Client: My target is an IS605 OrfB family transposase from Desulfurococcus amylolyticus, possibly just one domain: MITLHLTTCSEGSDEKIIEFLKLFRDATQIVVNRIWSLDTIPSMKTLHKMFYKELRVYGFRAHHAKHVYSYARAIVKSARKRNSKKPILRKLTARIDRYDYKLDLESRTLILKLHNGYDARLSC

My starting nanobody is: QVQLVESGGGLVQAGGSLRLSCAASGRLPSAYVIGWFRQAQGKEREFVATISSYLGRTYYTNSVKGRFTISRDDATNTVYLQMNSLKPEDTAIYYCAAFDILDWRTPSPRGPGEYWGQGTQVTVSS

Predicted complex (target, then binder):
């Protein structure tokens, strides 16, 4: 698993990657808001039942969808442990599963699988 | 604070065409979608079509597939519904709505972050 940040590698980041990072952040914020409204933080099994299908229908790949609510859960858990206010996400960050990227060491290229048939390249 | 304004409704004969427009004033977040809903007299508001901000994915209710096309113009922040081969059963008030990606097919009537336009009447005569 890797964490992708907006400033990683490329000065001229692929517009597809920026679009995906914005989508991922905003989807994560929506799930944070839903979890924050609950008395207790749901289990991963419960979050899967609540959100997986709609995230998949919207267009997230399977592992991206799972990372939206797993990341949201981690954010809420950490904020409640610190007794903080509801988290508001600003940074463009995504966690990418090993099944959703390829590293080509010869070309020094990271290939991201963002959507069905929709890949983006990062060069360093 | 987003405001949605529909236009393009009217009276048309069966088999005819209309193009609805939805102009959004203000900025929508990227995880919101804009879609069209309709409400015939005496019926509940029902989903028609949505278009996502991500890759322009579209989704249609079965009764309009092949006849209606949703599209958007990001430069003008406007979403369109091209309605072809109209039938009398398409007669309804058509609403533009913006809602989050977790409710885009079955939005909560009182969900936070939902925005609805005023509606535009479409009447299809036989």

How does it sit?

Consultant: Every structure and binding effect here is predicted, not measured. Numbering runs sequentially along each chain. The nanobody covers a mostly helical surface: CDR1 meets target Lys22 and Asp26, CDR2 reaches target Leu23 and His115, and CDR3 lies over target Ile30, Arg34 and Glu54. All three loops touch target Tyr58. Each mutant is compared with its parent, the best design so far.

Client: Binder Ser30 hydrogen-bonds to target Lys22 and Asp26. Binder Ala31 touches target Asp26, binder Ser52 touches target Tyr58, and binder Asp100 pairs with target Arg34. How does Ser30Ile + Ala31Arg + Ser52Tyr + Asp100Gln fare?

Consultant: Far worse in the prediction, with no reliable pose. Added bulk and lost polar contacts could both contribute.

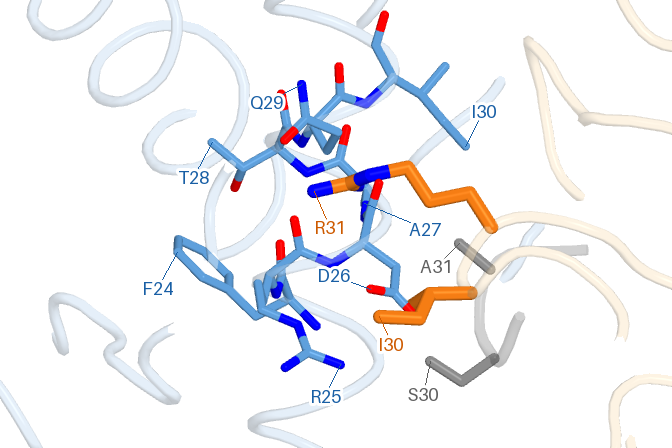
Ser30Ile + Ala31Arg overlaid on the parent's pose, with old side chains gray, new ones orange, and target residues, including Asp26 and Ile30, blue. In every panel, a dashed line is a polar contact in that particular model; some don't hold up in repeat predictions, and the text doesn't count them.

Client: Binder Asp100 also rests against target Ile30. Any binding benefit from Asp100Leu alone?

Consultant: None; it is a large predicted liability, and the pose is uncertain. Leucine is similarly shaped but uncharged, so it probably suits the neighborhood of target Arg34 poorly.

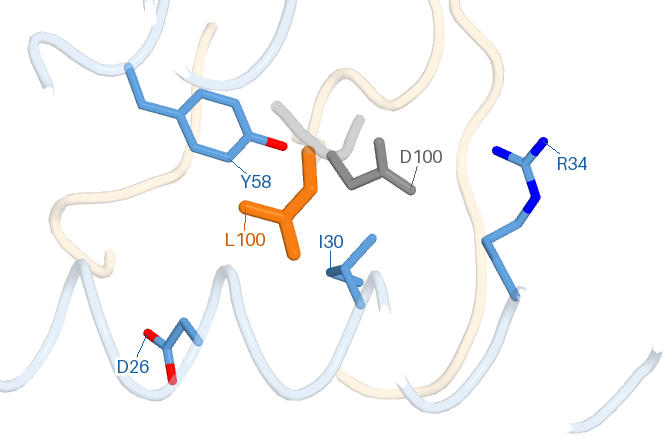
Asp100Leu beside target Ile30 and Arg34.

Client: Binder Ile101 nestles against target Ala27, Leu55 and Tyr58. Is binding up, down or flat after Ile101Met?

Consultant: Flat, as modelled, so the parent stays. Methionine keeps those partners and adds target Phe60. Binder Trp104 gains a hydrogen bond to target Glu54, but binder Arg105 nears the similarly charged target Lys53. These effects may cancel.

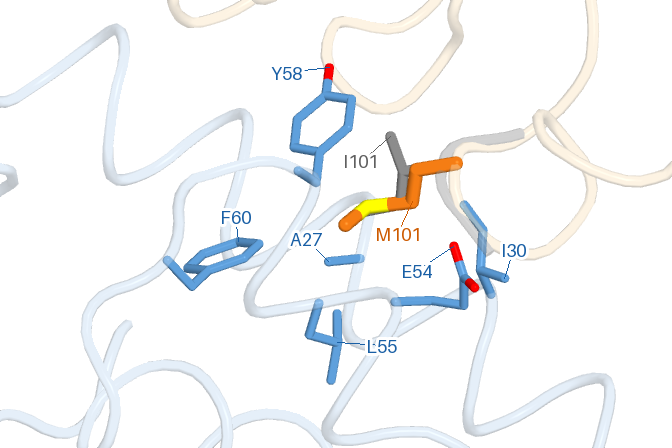
Ile101Met among target Ala27, Leu55, Tyr58 and Phe60.

Client: Binder Pro29 grazes target Asp26, while binder Tyr54 lies against target Glu19, Phe20, Leu23 and Tyr58. True or false: Pro29Gln + Tyr54Phe binds about as well as the parent?

Consultant: False; predicted binding is far worse, with no dependable pose. Losing the tyrosine hydroxyl or proline's rigidity might matter, but the two are not separated.

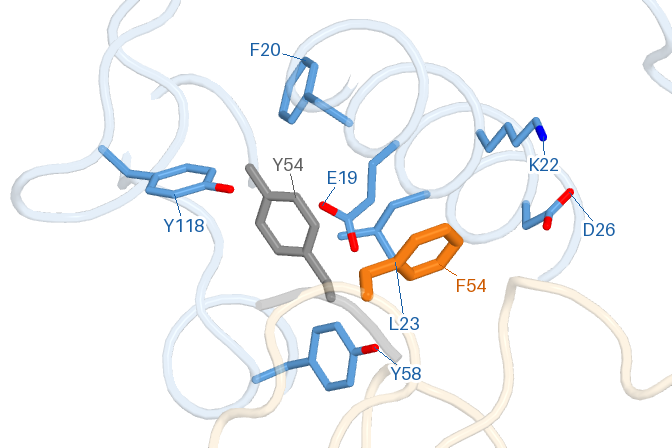
Tyr54Phe overlaid on the parent's pose, near target Glu19, Phe20 and Leu23.

Client: Binder Leu55 touches target His115, and binder Arg105 contacts target Val57 and salt-bridges to target Glu54. How does Leu55Glu + Arg105His compare?

Consultant: It is predicted to fare worse. Its placement is unclear, but the mostly neutral histidine would probably lose the salt bridge, and glutamate may repel target Glu19.

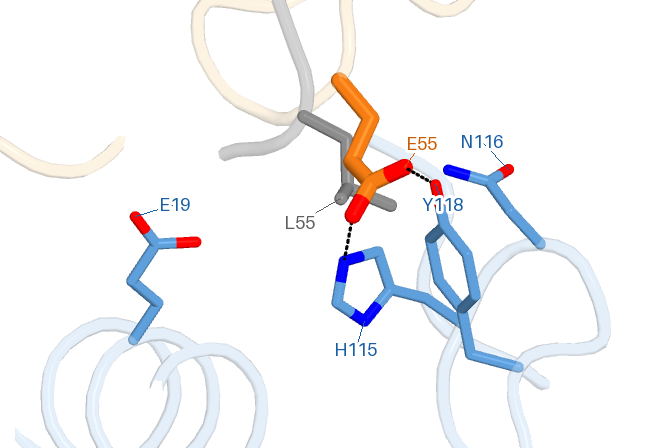
Leu55Glu near target Glu19, His115 and Asn116.

Client: Binder Tyr32 brushes target Tyr58, which binder Ser52 also touches. Binder Ser30 and Asp100 hold target Asp26 and Arg34, respectively. Any benefit from Ser30Ile + Tyr32Pro + Ser52Asn + Asp100Thr?

Consultant: None; computed binding falls steeply, and no clear pose emerges. Those two polar attachments are probably disrupted, and proline may distort CDR1.

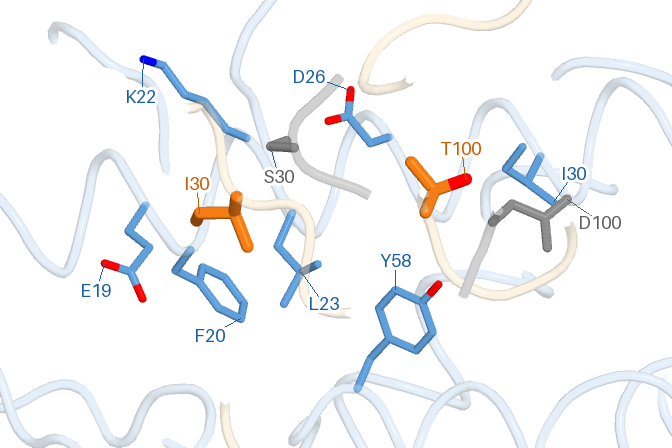
Ser30Ile + Asp100Thr with target Lys22, Asp26 and Ile30.

Client: Binder Ser52 and Ile101 share target Tyr58, binder Leu55 meets target His115, and binder Trp104 leans on target Val57. Up, down or flat after Ser52Pro + Leu55Gly + Ile101Leu + Trp104Leu?

Consultant: Sharply down, by prediction. Without a trustworthy pose, contacts cannot explain it. Proline might strain CDR2, and leucine offers less packing surface than tryptophan.

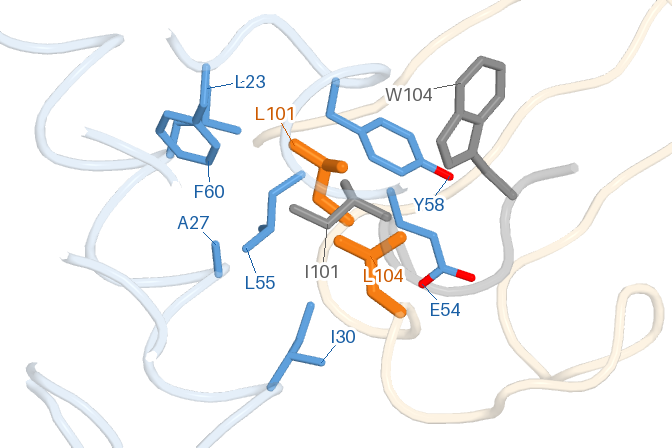
Ile101Leu + Trp104Leu near target Ala27, Glu54, Leu55 and Tyr58.

Client: Binder Pro29 skims target Asp26. Binder Val33 and Ser52 contact target Tyr58, as does binder Tyr32, faintly. Pro29Ser + Tyr32Phe + Val33Ala + Ser52Ala binds about like the parent: true or false?

Consultant: False; it is predicted to bind better and becomes the parent. Binder Ser29 now hydrogen-bonds to target Asp26, while binder Ser30 loses its bonds there. Binder Ala52 still packs against target Tyr58, binder Ala33 hardly reaches it, and the backbones of binder Phe32 and Ser53 gain hydrogen bonds to it. Smaller side chains may let that tyrosine approach the backbone, though no single mutation can take the credit.

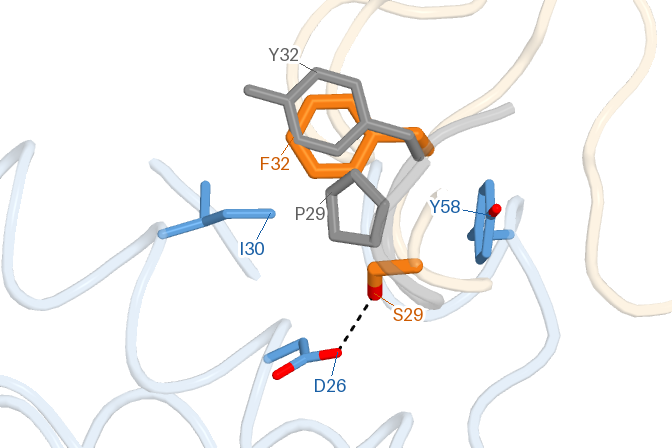
Tyr32Phe + Pro29Ser with target Asp26, Ile30 and Tyr58.

Client: Binder Ile101 now touches target Ile30, Leu55, Tyr58 and Phe60. How does Ile101Leu fare?

Consultant: Better in the model, and it is carried forward. Leucine settles against target Ala27 and Tyr58. It touches less of the pocket, so contacts alone do not explain the gain; its branching may fit more comfortably.

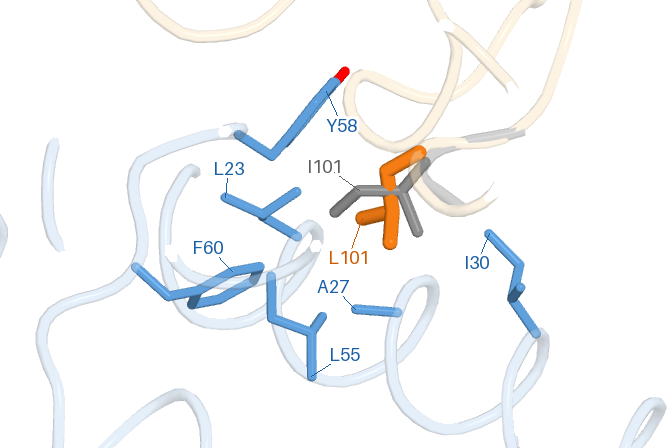
Ile101Leu among target Ala27, Ile30, Leu55 and Tyr58.

Client: Binder Ile34 has no consistent target contact. Any benefit from Ile34Met?

Consultant: No predicted benefit and no harm, so the parent stays. Methionine makes no lasting contact either, which probably explains the tolerance.

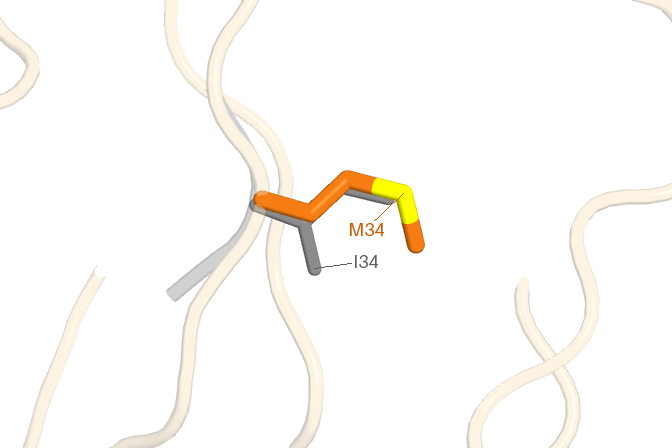
Ile34Met, with no target residue close enough to draw.

Client: Binder Ser53 grazes target Tyr58, and binder Trp104 covers target Val57 and Tyr58. Binder Leu55 and Asp100 still meet target His115 and Arg34, respectively. Up, down or flat after Ser53Lys + Leu55His + Asp100Val + Trp104Ile?

Consultant: Predicted binding is far down, and the pose is unresolved. Valine cannot form the salt bridge and lysine may crowd target Tyr58, but any of the mutations could contribute.

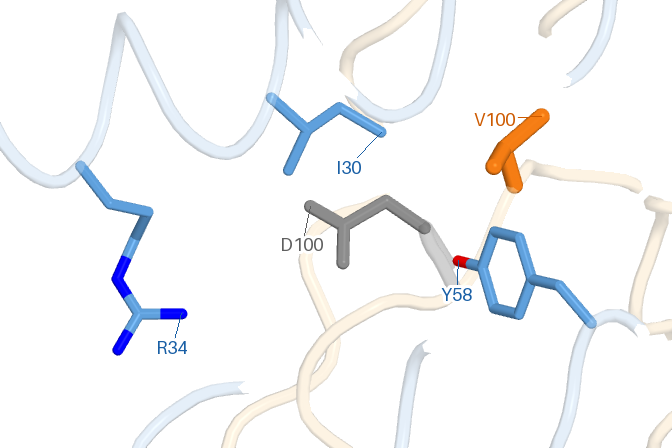
Asp100Val near target Ile30, Arg34 and Tyr58.

Client: Binder Phe32 bonds through its backbone to target Tyr58, and binder Phe99 has no stable target contact. Binder Asp100 meets target Ile30 and Arg34, and binder Leu101 meets target Ala27 and Tyr58. True or false: Phe32Tyr + Phe99Gly + Asp100Thr + Leu101Ile roughly matches the parent?

Consultant: False; it is expected to bind far worse and has no credible pose. It drops the acid and reverses the favorable leucine mutation, while glycine may loosen CDR3.

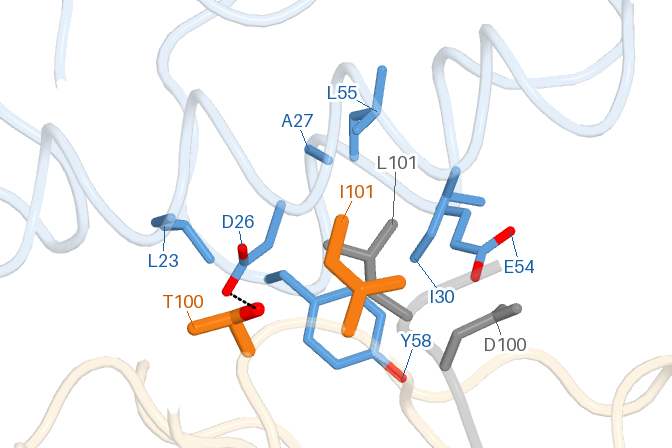
Leu101Ile + Asp100Thr near target Ala27, Ile30 and Tyr58.

Client: Binder Ala31 touches target Asp26. Binder Tyr54 lies against target Leu23 and Tyr58 and hydrogen-bonds to target His115. How does Ala31Ser + Tyr54Thr do?

Consultant: Far worse, as computed, with no settled placement. Threonine probably cannot span the surface the aromatic ring covers, although Ala31Ser may share the blame.

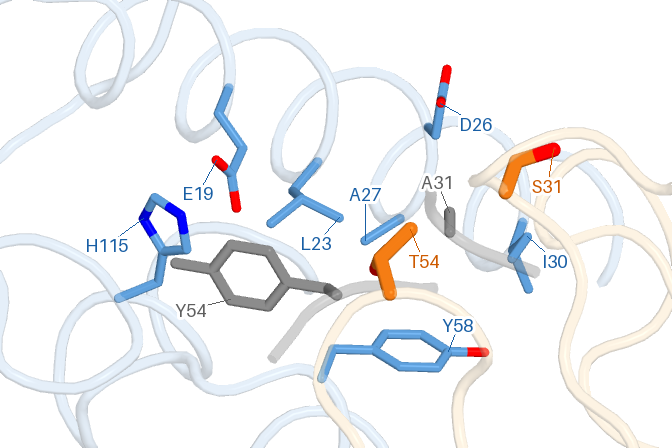
Tyr54Thr + Ala31Ser with target Leu23, Asp26, Tyr58 and His115.

Client: Binder Ile34 remains off the interface, and binder Leu55 rests on target His115. Any benefit from Ile34Met + Leu55Gly?

Consultant: Yes, a predicted benefit, and both mutations enter the parent. Binder Met34 has no steady partner, binder Gly55 just brushes target Asn116 and Tyr118, and binder Arg57 gains packing against target Val57. Since Ile34Met alone is neutral, glycine is the likely contributor, perhaps by easing the CDR2 turn.

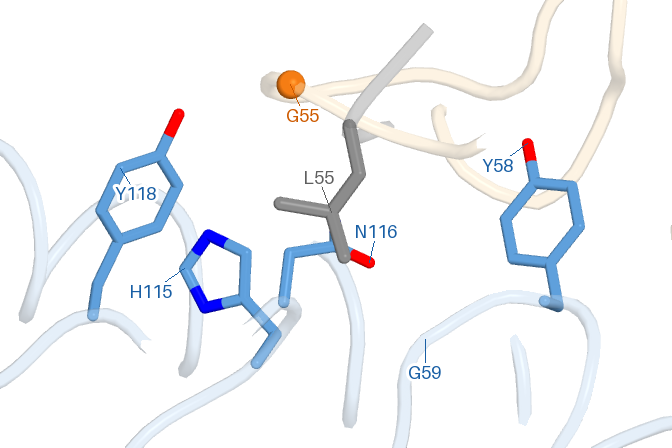
Leu55Gly near target His115, Asn116 and Tyr118.

Client: In this parent, binder Asp100 touches target Ile30 but shows no salt bridge. Up, down or flat after Asp100Leu?

Consultant: Far down again in the prediction, with no reliable pose. A lost salt bridge is therefore an incomplete explanation. Aspartate may also support the loop's shape or attract target Arg34 from farther away.

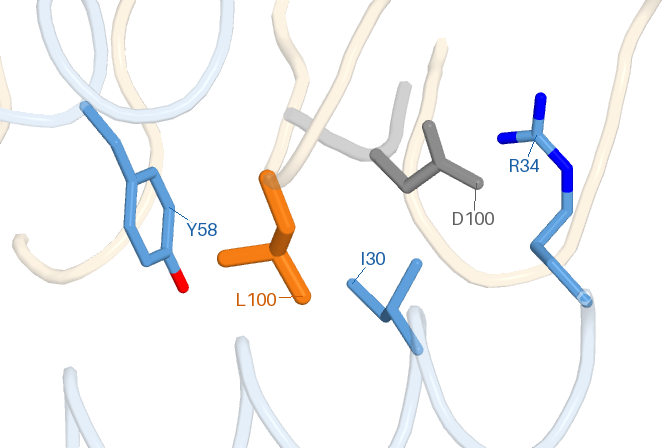
Asp100Leu with target Ile30, Arg34 and Tyr58.

Client: Binder Ser30 now hydrogen-bonds to target Asp26 and the backbone of target Lys22, while its own backbone bonds to target Asp26 and Tyr58. Ser30Gly binds about equally: true or false?

Consultant: False; modelled binding is far worse. Glycine merely grazes target Ile30. Binder Phe32 shifts onto target Leu23, Asp26 and Ala27, while binder Ser29 and Ala31 lose their packing against target Asp26. The serine hydroxyl seems to hold CDR1 in register.

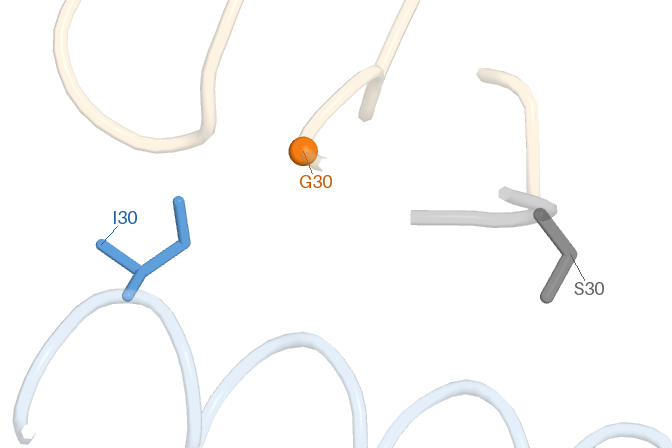
Ser30Gly near target Ile30, with the parent overlaid on the mutant's pose.

Client: Binder Ser53 hydrogen-bonds to target Tyr58 through both backbone and side chain. How does Ser53Val fare?

Consultant: Far worse, by prediction. Valine makes only glancing contact with that tyrosine, both bonds vanish, and binder Ser29 loses its packing against target Asp26. The site apparently favors a small hydroxyl-bearing side chain over a branched hydrocarbon.

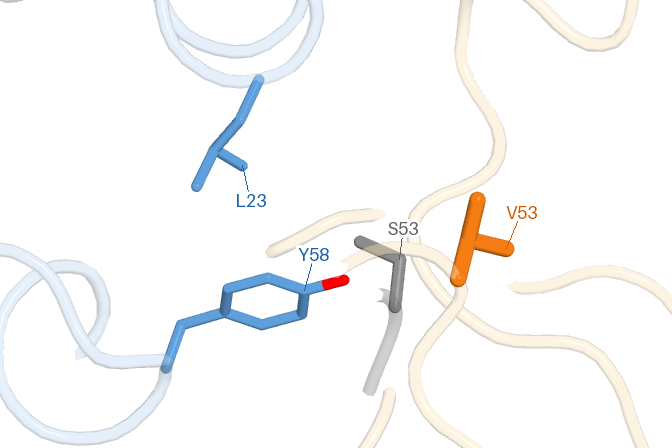
Ser53Val beside target Leu23 and Tyr58.

Client: Which design is best overall?

Consultant: The one carrying Pro29Ser + Tyr32Phe + Val33Ala + Ile34Met + Ser52Ala + Leu55Gly + Ile101Leu. It has a confidently modelled interface and is predicted to bind far better than the start.

Its sequence is: QVQLVESGGGLVQAGGSLRLSCAASGRLSSAFAMGWFRQAQGKEREFVATIASYGGRTYYTNSVKGRFTISRDDATNTVYLQMNSLKPEDTAIYYCAAFDLLDWRTPSPRGPGEYWGQGTQVTVSS

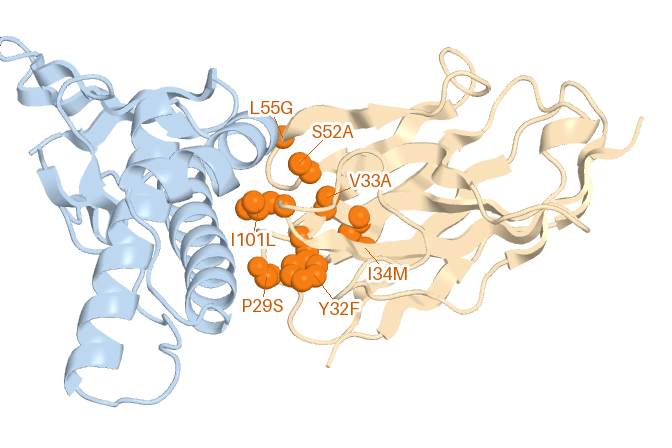
The final complex, with the target pale blue, the binder pale orange and the mutated side chains as orange spheres.

Client: What does this target want from a binder?

Consultant: The predictions favor surrounding target Tyr58 with hydrogen bonds from binder Ser53 and the CDR1 backbone, with small residues at binder positions 33, 52 and 55. They favor binder Ser30 against target Lys22 and Asp26, and probably binder Tyr54 over target Glu19 and Leu23, though that tyrosine is never changed alone.

In CDR3 they favor aspartate at 100 and leucine at 101, the latter against target Ala27, Leu55 and Tyr58. Binder Leu102 and Trp104 add hydrophobic packing, and binder Arg105 pairs with target Glu54, although their individual worth is untested.

They argue against stripping the hydroxyl from binder Ser30 or Ser53, and against replacing binder Asp100 with an uncharged residue, leucine most clearly.